Side-chain replacements in a minibinder against a YcnI-like protein

The target was a YcnI-like domain-containing protein from Pseudomonadota.

Target sequence: MKFTLAAGLMALLGLATAAQAHVTLETTQAAAGSYYKAVLRVGHGCDGADTTRLRVRIPDGVLAAKPQPKAGWTLDLTQGKYEQPQTLHGAPVESGVREISWSGGLPDAYYDEFVFRAYLSDALKPGQTVYFPVVQECGQSVSRWIDTSGDPDAKGPAPGVKIVAPAHEGEGGGHGHHH

Starting minibinder: QPIDLDDLSLADQDALFDWYYENAQRGGAKSPAAYRNAMVRKMLKSPAAQKLKKKLGLTIEELRSLAKQVLRQ

Computed backbone of the complex, before any changes:
Amino acid sequence: MKFTLAAGLMALLGLATAAQAHVTLETTQAAAGSYYKAVLRVGHGCDGADTTRLRVRIPDGVLAAKPQPKAGWTLDLTQGKYEQPQTLHGAPVESGVREISWSGGLPDAYYDEFVFRAYLSDALKPGQTVYFPVVQECGQSVSRWIDTSGDPDAKGPAPGVKIVAPAHEGEGGGHGHHH
Amino acid sequence: QPIDLDDLSLADQDALFDWYYENAQRGGAKSPAAYRNAMVRKMLKSPAAQKLKKKLGLTIEELRSLAKQVLRQ
Repeated sequence: MKFTLAAGLMALLGLATAAQAHVTLETTQAAAGSYYKAVLRVGHGCDGADTTRLRVRIPDGVLAAKPQPKAGWTLDLTQGKYEQPQTLHGAPVESGVREISWSGGLPDAYYDEFVFRAYLSDALKPGQTVYFPVVQECGQSVSRWIDTSGDPDAKGPAPGVKIVAPAHEGEGGGHGHHH
Repeated sequence: QPIDLDDLSLADQDALFDWYYENAQRGGAKSPAAYRNAMVRKMLKSPAAQKLKKKLGLTIEELRSLAKQVLRQ
């Protein structure tokens, strides 16, 4: 009677595959009233198909969004009105970038990053999560990372940034910078 | 009998998913379930959902079922 240990190897392979499925953000916490560098991480295409376009929705409270230039990709910005009143550096802002679109090619076997910079409104509250819904287009197929419920079992969770209190703000720890 | 989102044309499915993409944000909801319920109510009032309801001759119950399916993905 001979037994093989093949079962343990299959379990390890399954875990590795699951960890790489979602479009995610590199940095998942940031302070209100600060500039945030968003790095969207894409680890594979749509069911093995290559990524040809990545679209991100810029929500209310995320202002002055600018994508980093990306060689070999075409960038498109969609302007639009904010749904709620916004303030940037003390001035009212009614509209801004509401979508960033990268068109190009990313083979399924490769990893890449899609980067933009934006201001996180002073009005965002600590403990709130700001979501960036993403649509990943792979020719005729699509993967949607648009579930903003915060459900840990969501099949297509949107990348999110948890808003935290600014470091040292209001602590009175001596000779820090002013807010 | 419940209508199935997967039985719609891709264009009709995309009308609802595109609305969700453009309008998704969890603001103030206390749980995922509360968020989904609020989002279903917002989607039902949207021009995209009302246009689809008219195009397909849906009841409000059928439209609500589709909206719930979109929010679950």

Every structure and binding outcome here came from a computed prediction, not a measurement.

The first variant put isoleucine in place of Phe17, in the binder's first helix, and predicted affinity decreased from the starting design, which remained the baseline. Both side chains lay against target Arg144. A flat aromatic ring probably suited arginine's planar end better than branched isoleucine did.

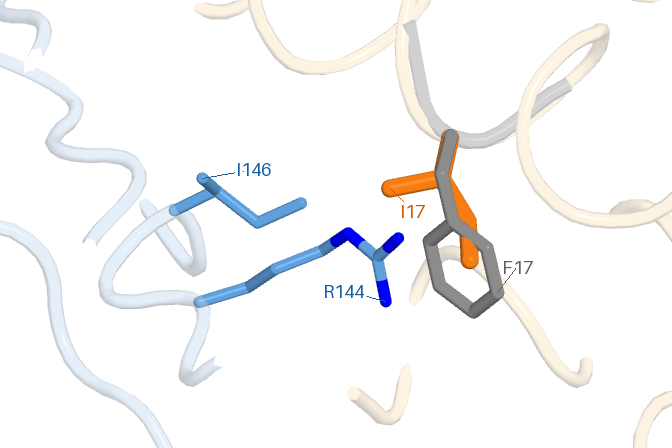
Isoleucine (orange) in place of binder Phe17 (gray), with target Arg144 and Ile146 in blue. Dashes in these pictures mark polar contacts in a single prediction; a bond that most other predictions lack is treated as absent in the text.

Phenylalanine in place of Tyr21, one turn along that helix, brought a large predicted loss. The ring kept the same target neighbors, including Val56, Pro133, Val135 and Ile146, but the hydrogen bonds to target Glu99 and the Arg57 backbone disappeared. Since only a hydroxyl had been removed, those bonds appeared to supply something that nonpolar packing could not.

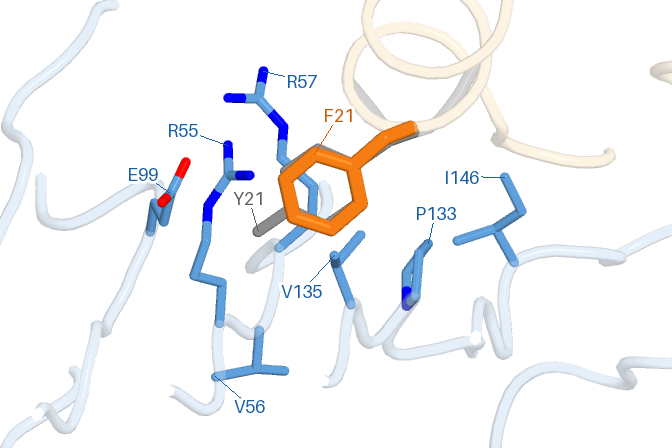
Phenylalanine in place of binder Tyr21, among target Arg55, Val56, Arg57, Glu99, Pro133, Val135 and Ile146.

Glutamate in place of Asp18, also in the first helix, was predicted to stabilize the complex. Aspartate had made no lasting contact, whereas glutamate formed a salt bridge with target Arg55. The extra methylene presumably brought the same negative charge within reach of a partner. This variant became the baseline.

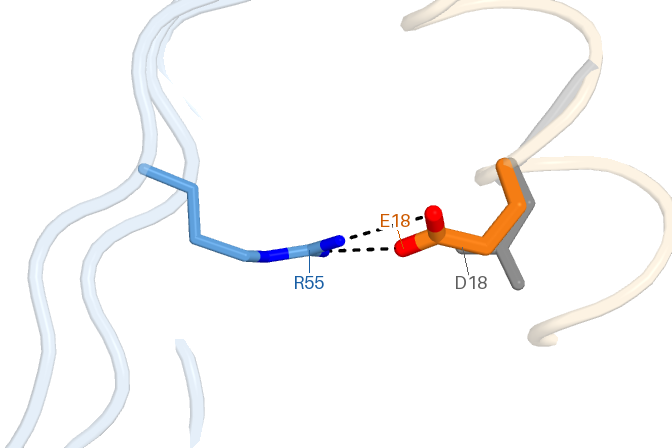
Glutamate in place of binder Asp18, with target Arg55.

With tyrosine in place of Phe17, predicted affinity was about unchanged. The new ring rested against target Arg144 as the old one had, consistent with a preference for an aromatic face there. Binder Tyr20 gained a hydrogen bond to the target's Thr148 backbone without evident benefit, and the baseline kept phenylalanine.

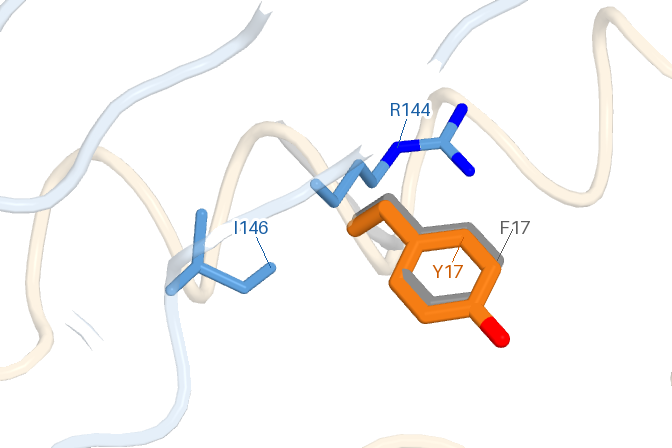
Tyrosine in place of binder Phe17, with target Arg144 and Ile146.

The next variant combined serine in place of Ala24, in the loop after the first helix, with serine in place of Tyr35, in the second helix. It was far less likely to bind, by the model. Alanine had touched target Thr148, while tyrosine had hydrogen-bonded to that residue and lain against both it and Ser149. The variant could not be placed reliably on the target. Losing the large ring was a plausible cause, but the two effects could not be separated.

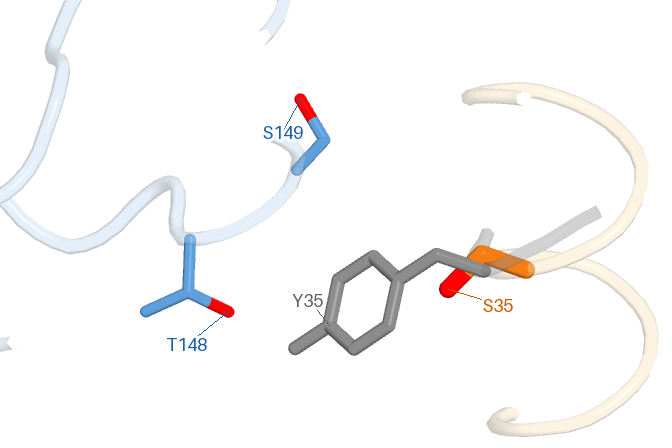
Serine in place of binder Tyr35, with target Thr148 and Ser149.

Histidine in place of Gln25 and leucine in place of Arg26, both in that binder loop, together gave a predicted loss. Glutamine had contacted target Pro59, while histidine only grazed Glu83 and Thr148. Leucine found target Val130 but gave up arginine's packing against Ser149 and its hydrogen bond to that residue's backbone. The new nonpolar contact apparently did not make up for what the pair had lost.

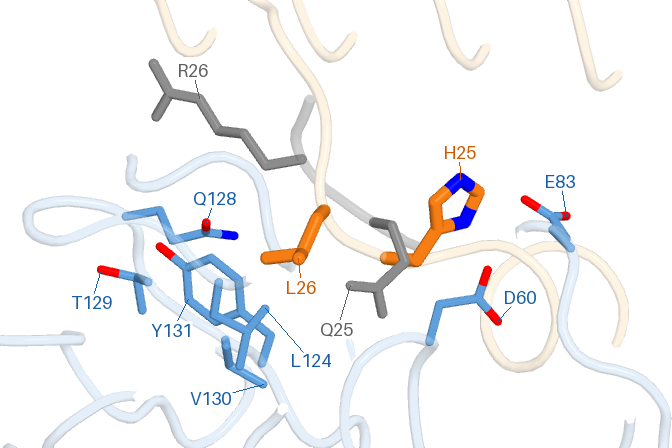
Histidine and leucine in place of binder Gln25 and Arg26, with target residues including Glu83, Val130 and Tyr131.

In the second helix, alanine in place of Pro32 and tyrosine in place of Arg36 left predicted affinity much the same. Alanine kept proline's contact with target Asp151, though not with Ser149. Tyrosine gave up arginine's salt bridges to target Asp147 and Asp151, but lay against Asp147 and Ser149 and hydrogen-bonded to both, which may have compensated. The baseline did not change.

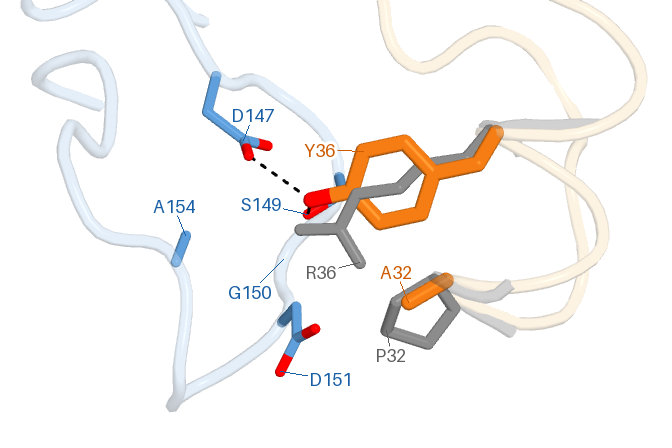
Alanine and tyrosine in place of binder Pro32 and Arg36, with target Asp147, Ser149 and Asp151.

Phenylalanine in place of Arg36 was predicted to destabilize the complex severely. No dependable bound arrangement emerged. Unlike arginine or tyrosine, phenylalanine had no side-chain hydrogen-bond donor for the target's acidic loop, suggesting that polar bonding mattered more here than positive charge itself. The comparison was imperfect, because tyrosine had been accompanied by binder Ala32.

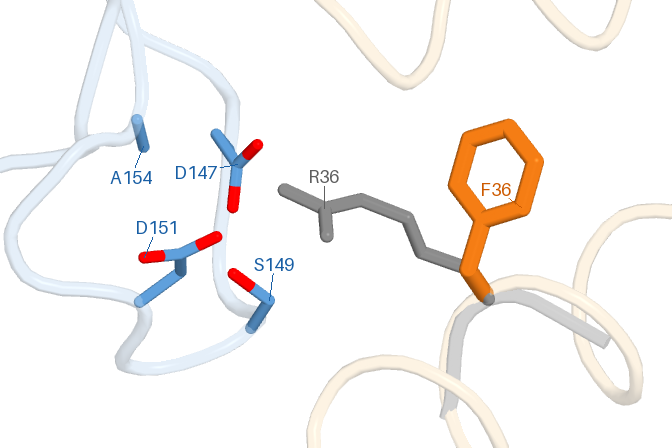
Phenylalanine in place of binder Arg36, with target Asp147, Ser149, Asp151 and Ala154.

With tyrosine in place of Arg26 in the binder loop, predicted affinity decreased sharply. Tyrosine found no steady partner, so the hydrogen bond to the target's Ser149 backbone was lost. Binder Tyr21 also lost packing with target Arg55, Val56 and Glu99, although binder Tyr20 gained a hydrogen bond to the Ile146 backbone. One loop replacement thus seemed to disturb the seating of the neighboring helix.

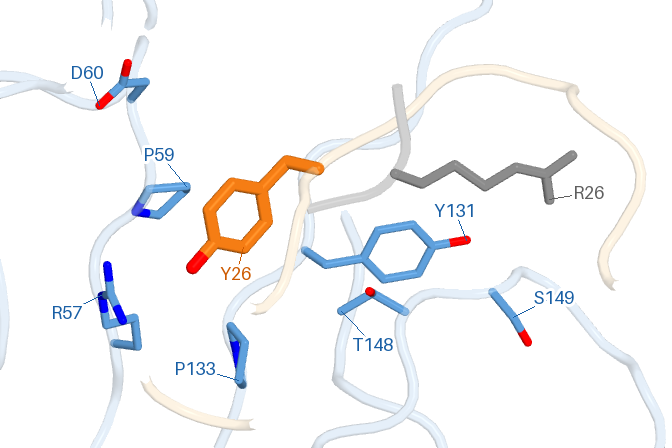
Tyrosine in place of binder Arg26, with target residues including Tyr131, Thr148 and Ser149.

Glycine in place of Ala24, in the same loop, produced a predicted gain. Alanine's packing against target Thr148 gave way to a hydrogen bond from the glycine backbone. Binder Gln25 also settled against target Tyr131, while binder Tyr21 lost contact with Arg55. Glycine's small size and backbone freedom may have let the loop fit more closely. Gly24 joined Glu18 in the baseline.

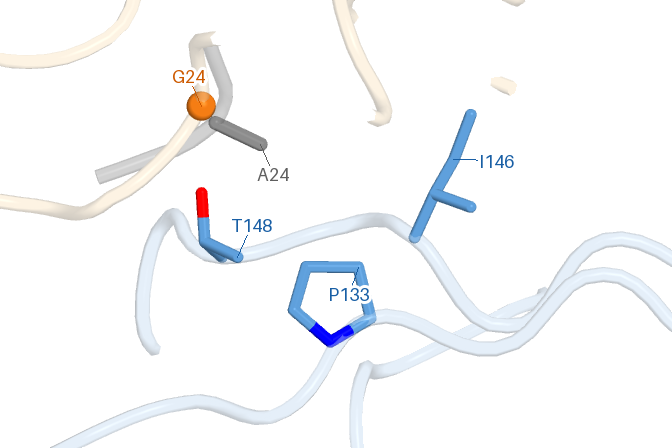
Glycine in place of binder Ala24, with target Pro133, Ile146 and Thr148.

Histidine in place of Glu22, in the first helix, and alanine in place of Pro32, in the second, made the design more likely to bind, by the model. Position 22 kept its backbone hydrogen bond to target Arg57 but no longer packed against it. Alanine touched target Ser149 and Asp151, where proline in this baseline had reached only Asp151. Binder Tyr21 regained target Arg55, and binder Arg26 lost contact with target Tyr131. These mixed shifts did not clearly explain the result or single out either replacement. Both entered the baseline.

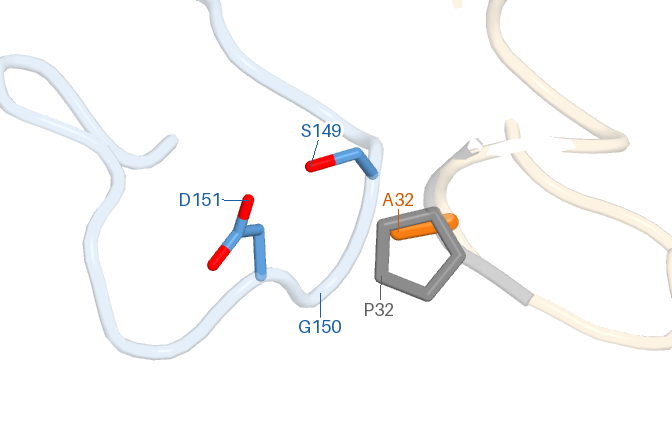
Alanine in place of binder Pro32, with target Ser149, Gly150 and Asp151.

Serine in place of Tyr35, paired with arginine in place of Gln73 at the binder's C-terminus, gave a large predicted loss. Serine still touched target Ser149 but lost tyrosine's packing and hydrogen bond with Thr148. Arginine merely brushed target Lys155, whereas glutamine had shared a backbone-to-backbone hydrogen bond with Gly156. Binder Tyr20 and Gln25 also lost hydrogen bonds, and new packing by binder Met39 and Arg36 apparently could not compensate. Either replacement could have contributed.

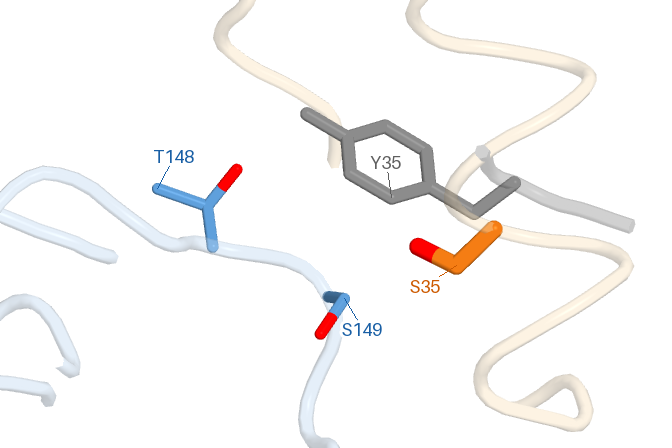
Serine in place of binder Tyr35, beside target Thr148 and Ser149.

Arginine in place of Tyr35, alone, made the design far less likely to bind, by the model. Its placement on the target was too uncertain to read contacts from. This variant isolated position 35, and suggested that a long, charged hydrogen-bond donor could not reproduce the fit of tyrosine's ring and hydroxyl against target Thr148 and Ser149.

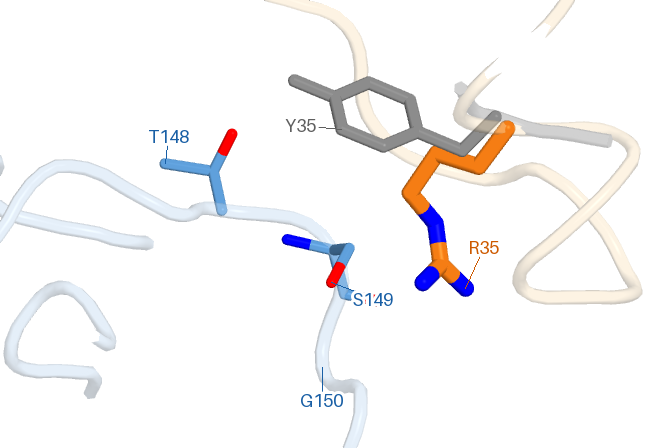
Arginine in place of binder Tyr35, laid onto the earlier design's pose, with target Thr148, Ser149 and Gly150.

Alanine in place of Gln25 in the loop, with proline back in place of Ala32, was predicted to destabilize the complex. Ala25 only skimmed target Thr148, giving up glutamine's packing with Pro59 and Tyr131 and its hydrogen bond to the Tyr131 backbone. Binder Tyr20 and Arg26 lost contacts too. Position 32 kept the same partners, which pointed toward the missing glutamine as the cause without establishing it.

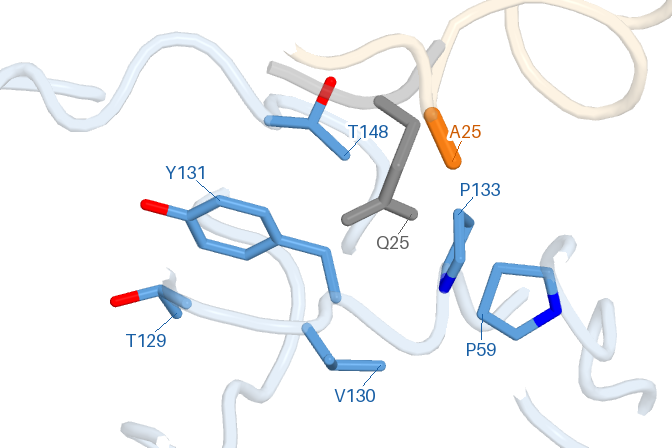
Alanine in place of binder Gln25, with target residues including Pro59, Tyr131 and Thr148.

With tryptophan in place of Phe17 in the first helix and glutamine in place of Gly24 in the loop, predicted affinity decreased greatly. Phenylalanine had rested against target Arg144 and Ile146, and glycine by then only lightly touched Pro133 and Thr148. The model found no trustworthy arrangement for the variant. Both replacements added bulk, so crowding at either site was possible.

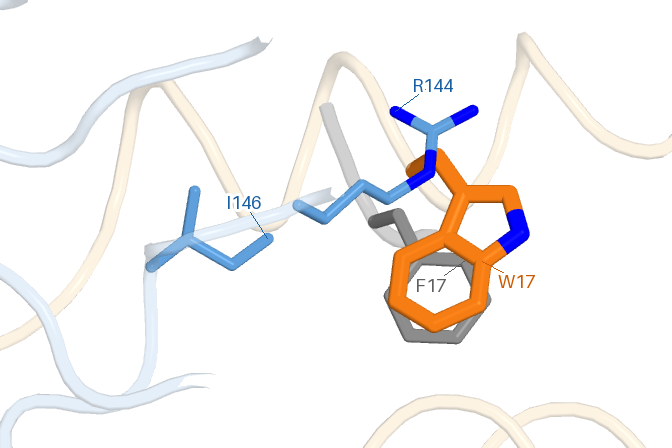
Tryptophan in place of binder Phe17, with target Arg144 and Ile146.

The best design overall carried glutamate in place of Asp18, histidine in place of Glu22, glycine in place of Ala24 and alanine in place of Pro32, a large predicted gain over the start.

Final sequence: QPIDLDDLSLADQDALFEWYYHNGQRGGAKSAAAYRNAMVRKMLKSPAAQKLKKKLGLTIEELRSLAKQVLRQ

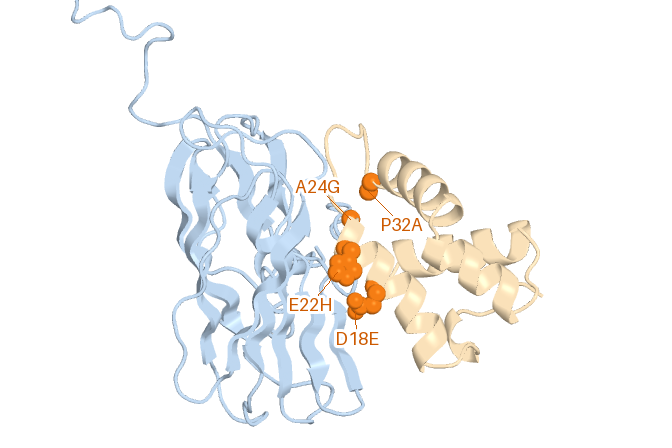
The final complex, with the target pale blue, the binder pale orange and the side chains that differ from the start as orange spheres.

On the target's strands, the predictions favored a helix anchored by binder Tyr21, its ring among nonpolar neighbors and its hydroxyl bonded to target Glu99 and the Arg57 backbone. Beside it, they favored phenylalanine or tyrosine at binder position 17 against target Arg144, which also paired with binder Asp14, and an acid at 18 long enough to reach target Arg55.

In the binder loop, the predictions favored glycine at 24, followed by Gln25 and Arg26, whose polar side chains reached the target backbone at Tyr131 and Ser149. Against the target loop from Asp147 to Asp151, they favored binder Tyr35 and a hydrogen-bond donor at 36, either arginine or possibly tyrosine. Binder His22 and Ala32 were supported only as a pair.

The clearest replacements to avoid, by the model, were phenylalanine at 21 or 36, isoleucine at 17, tyrosine at 26 and arginine at 35. Serine at 35 and larger residues at 24 were also suspect, though tried only in combination. Overall, the predictions favored side chains that joined close packing to a well-placed polar bond.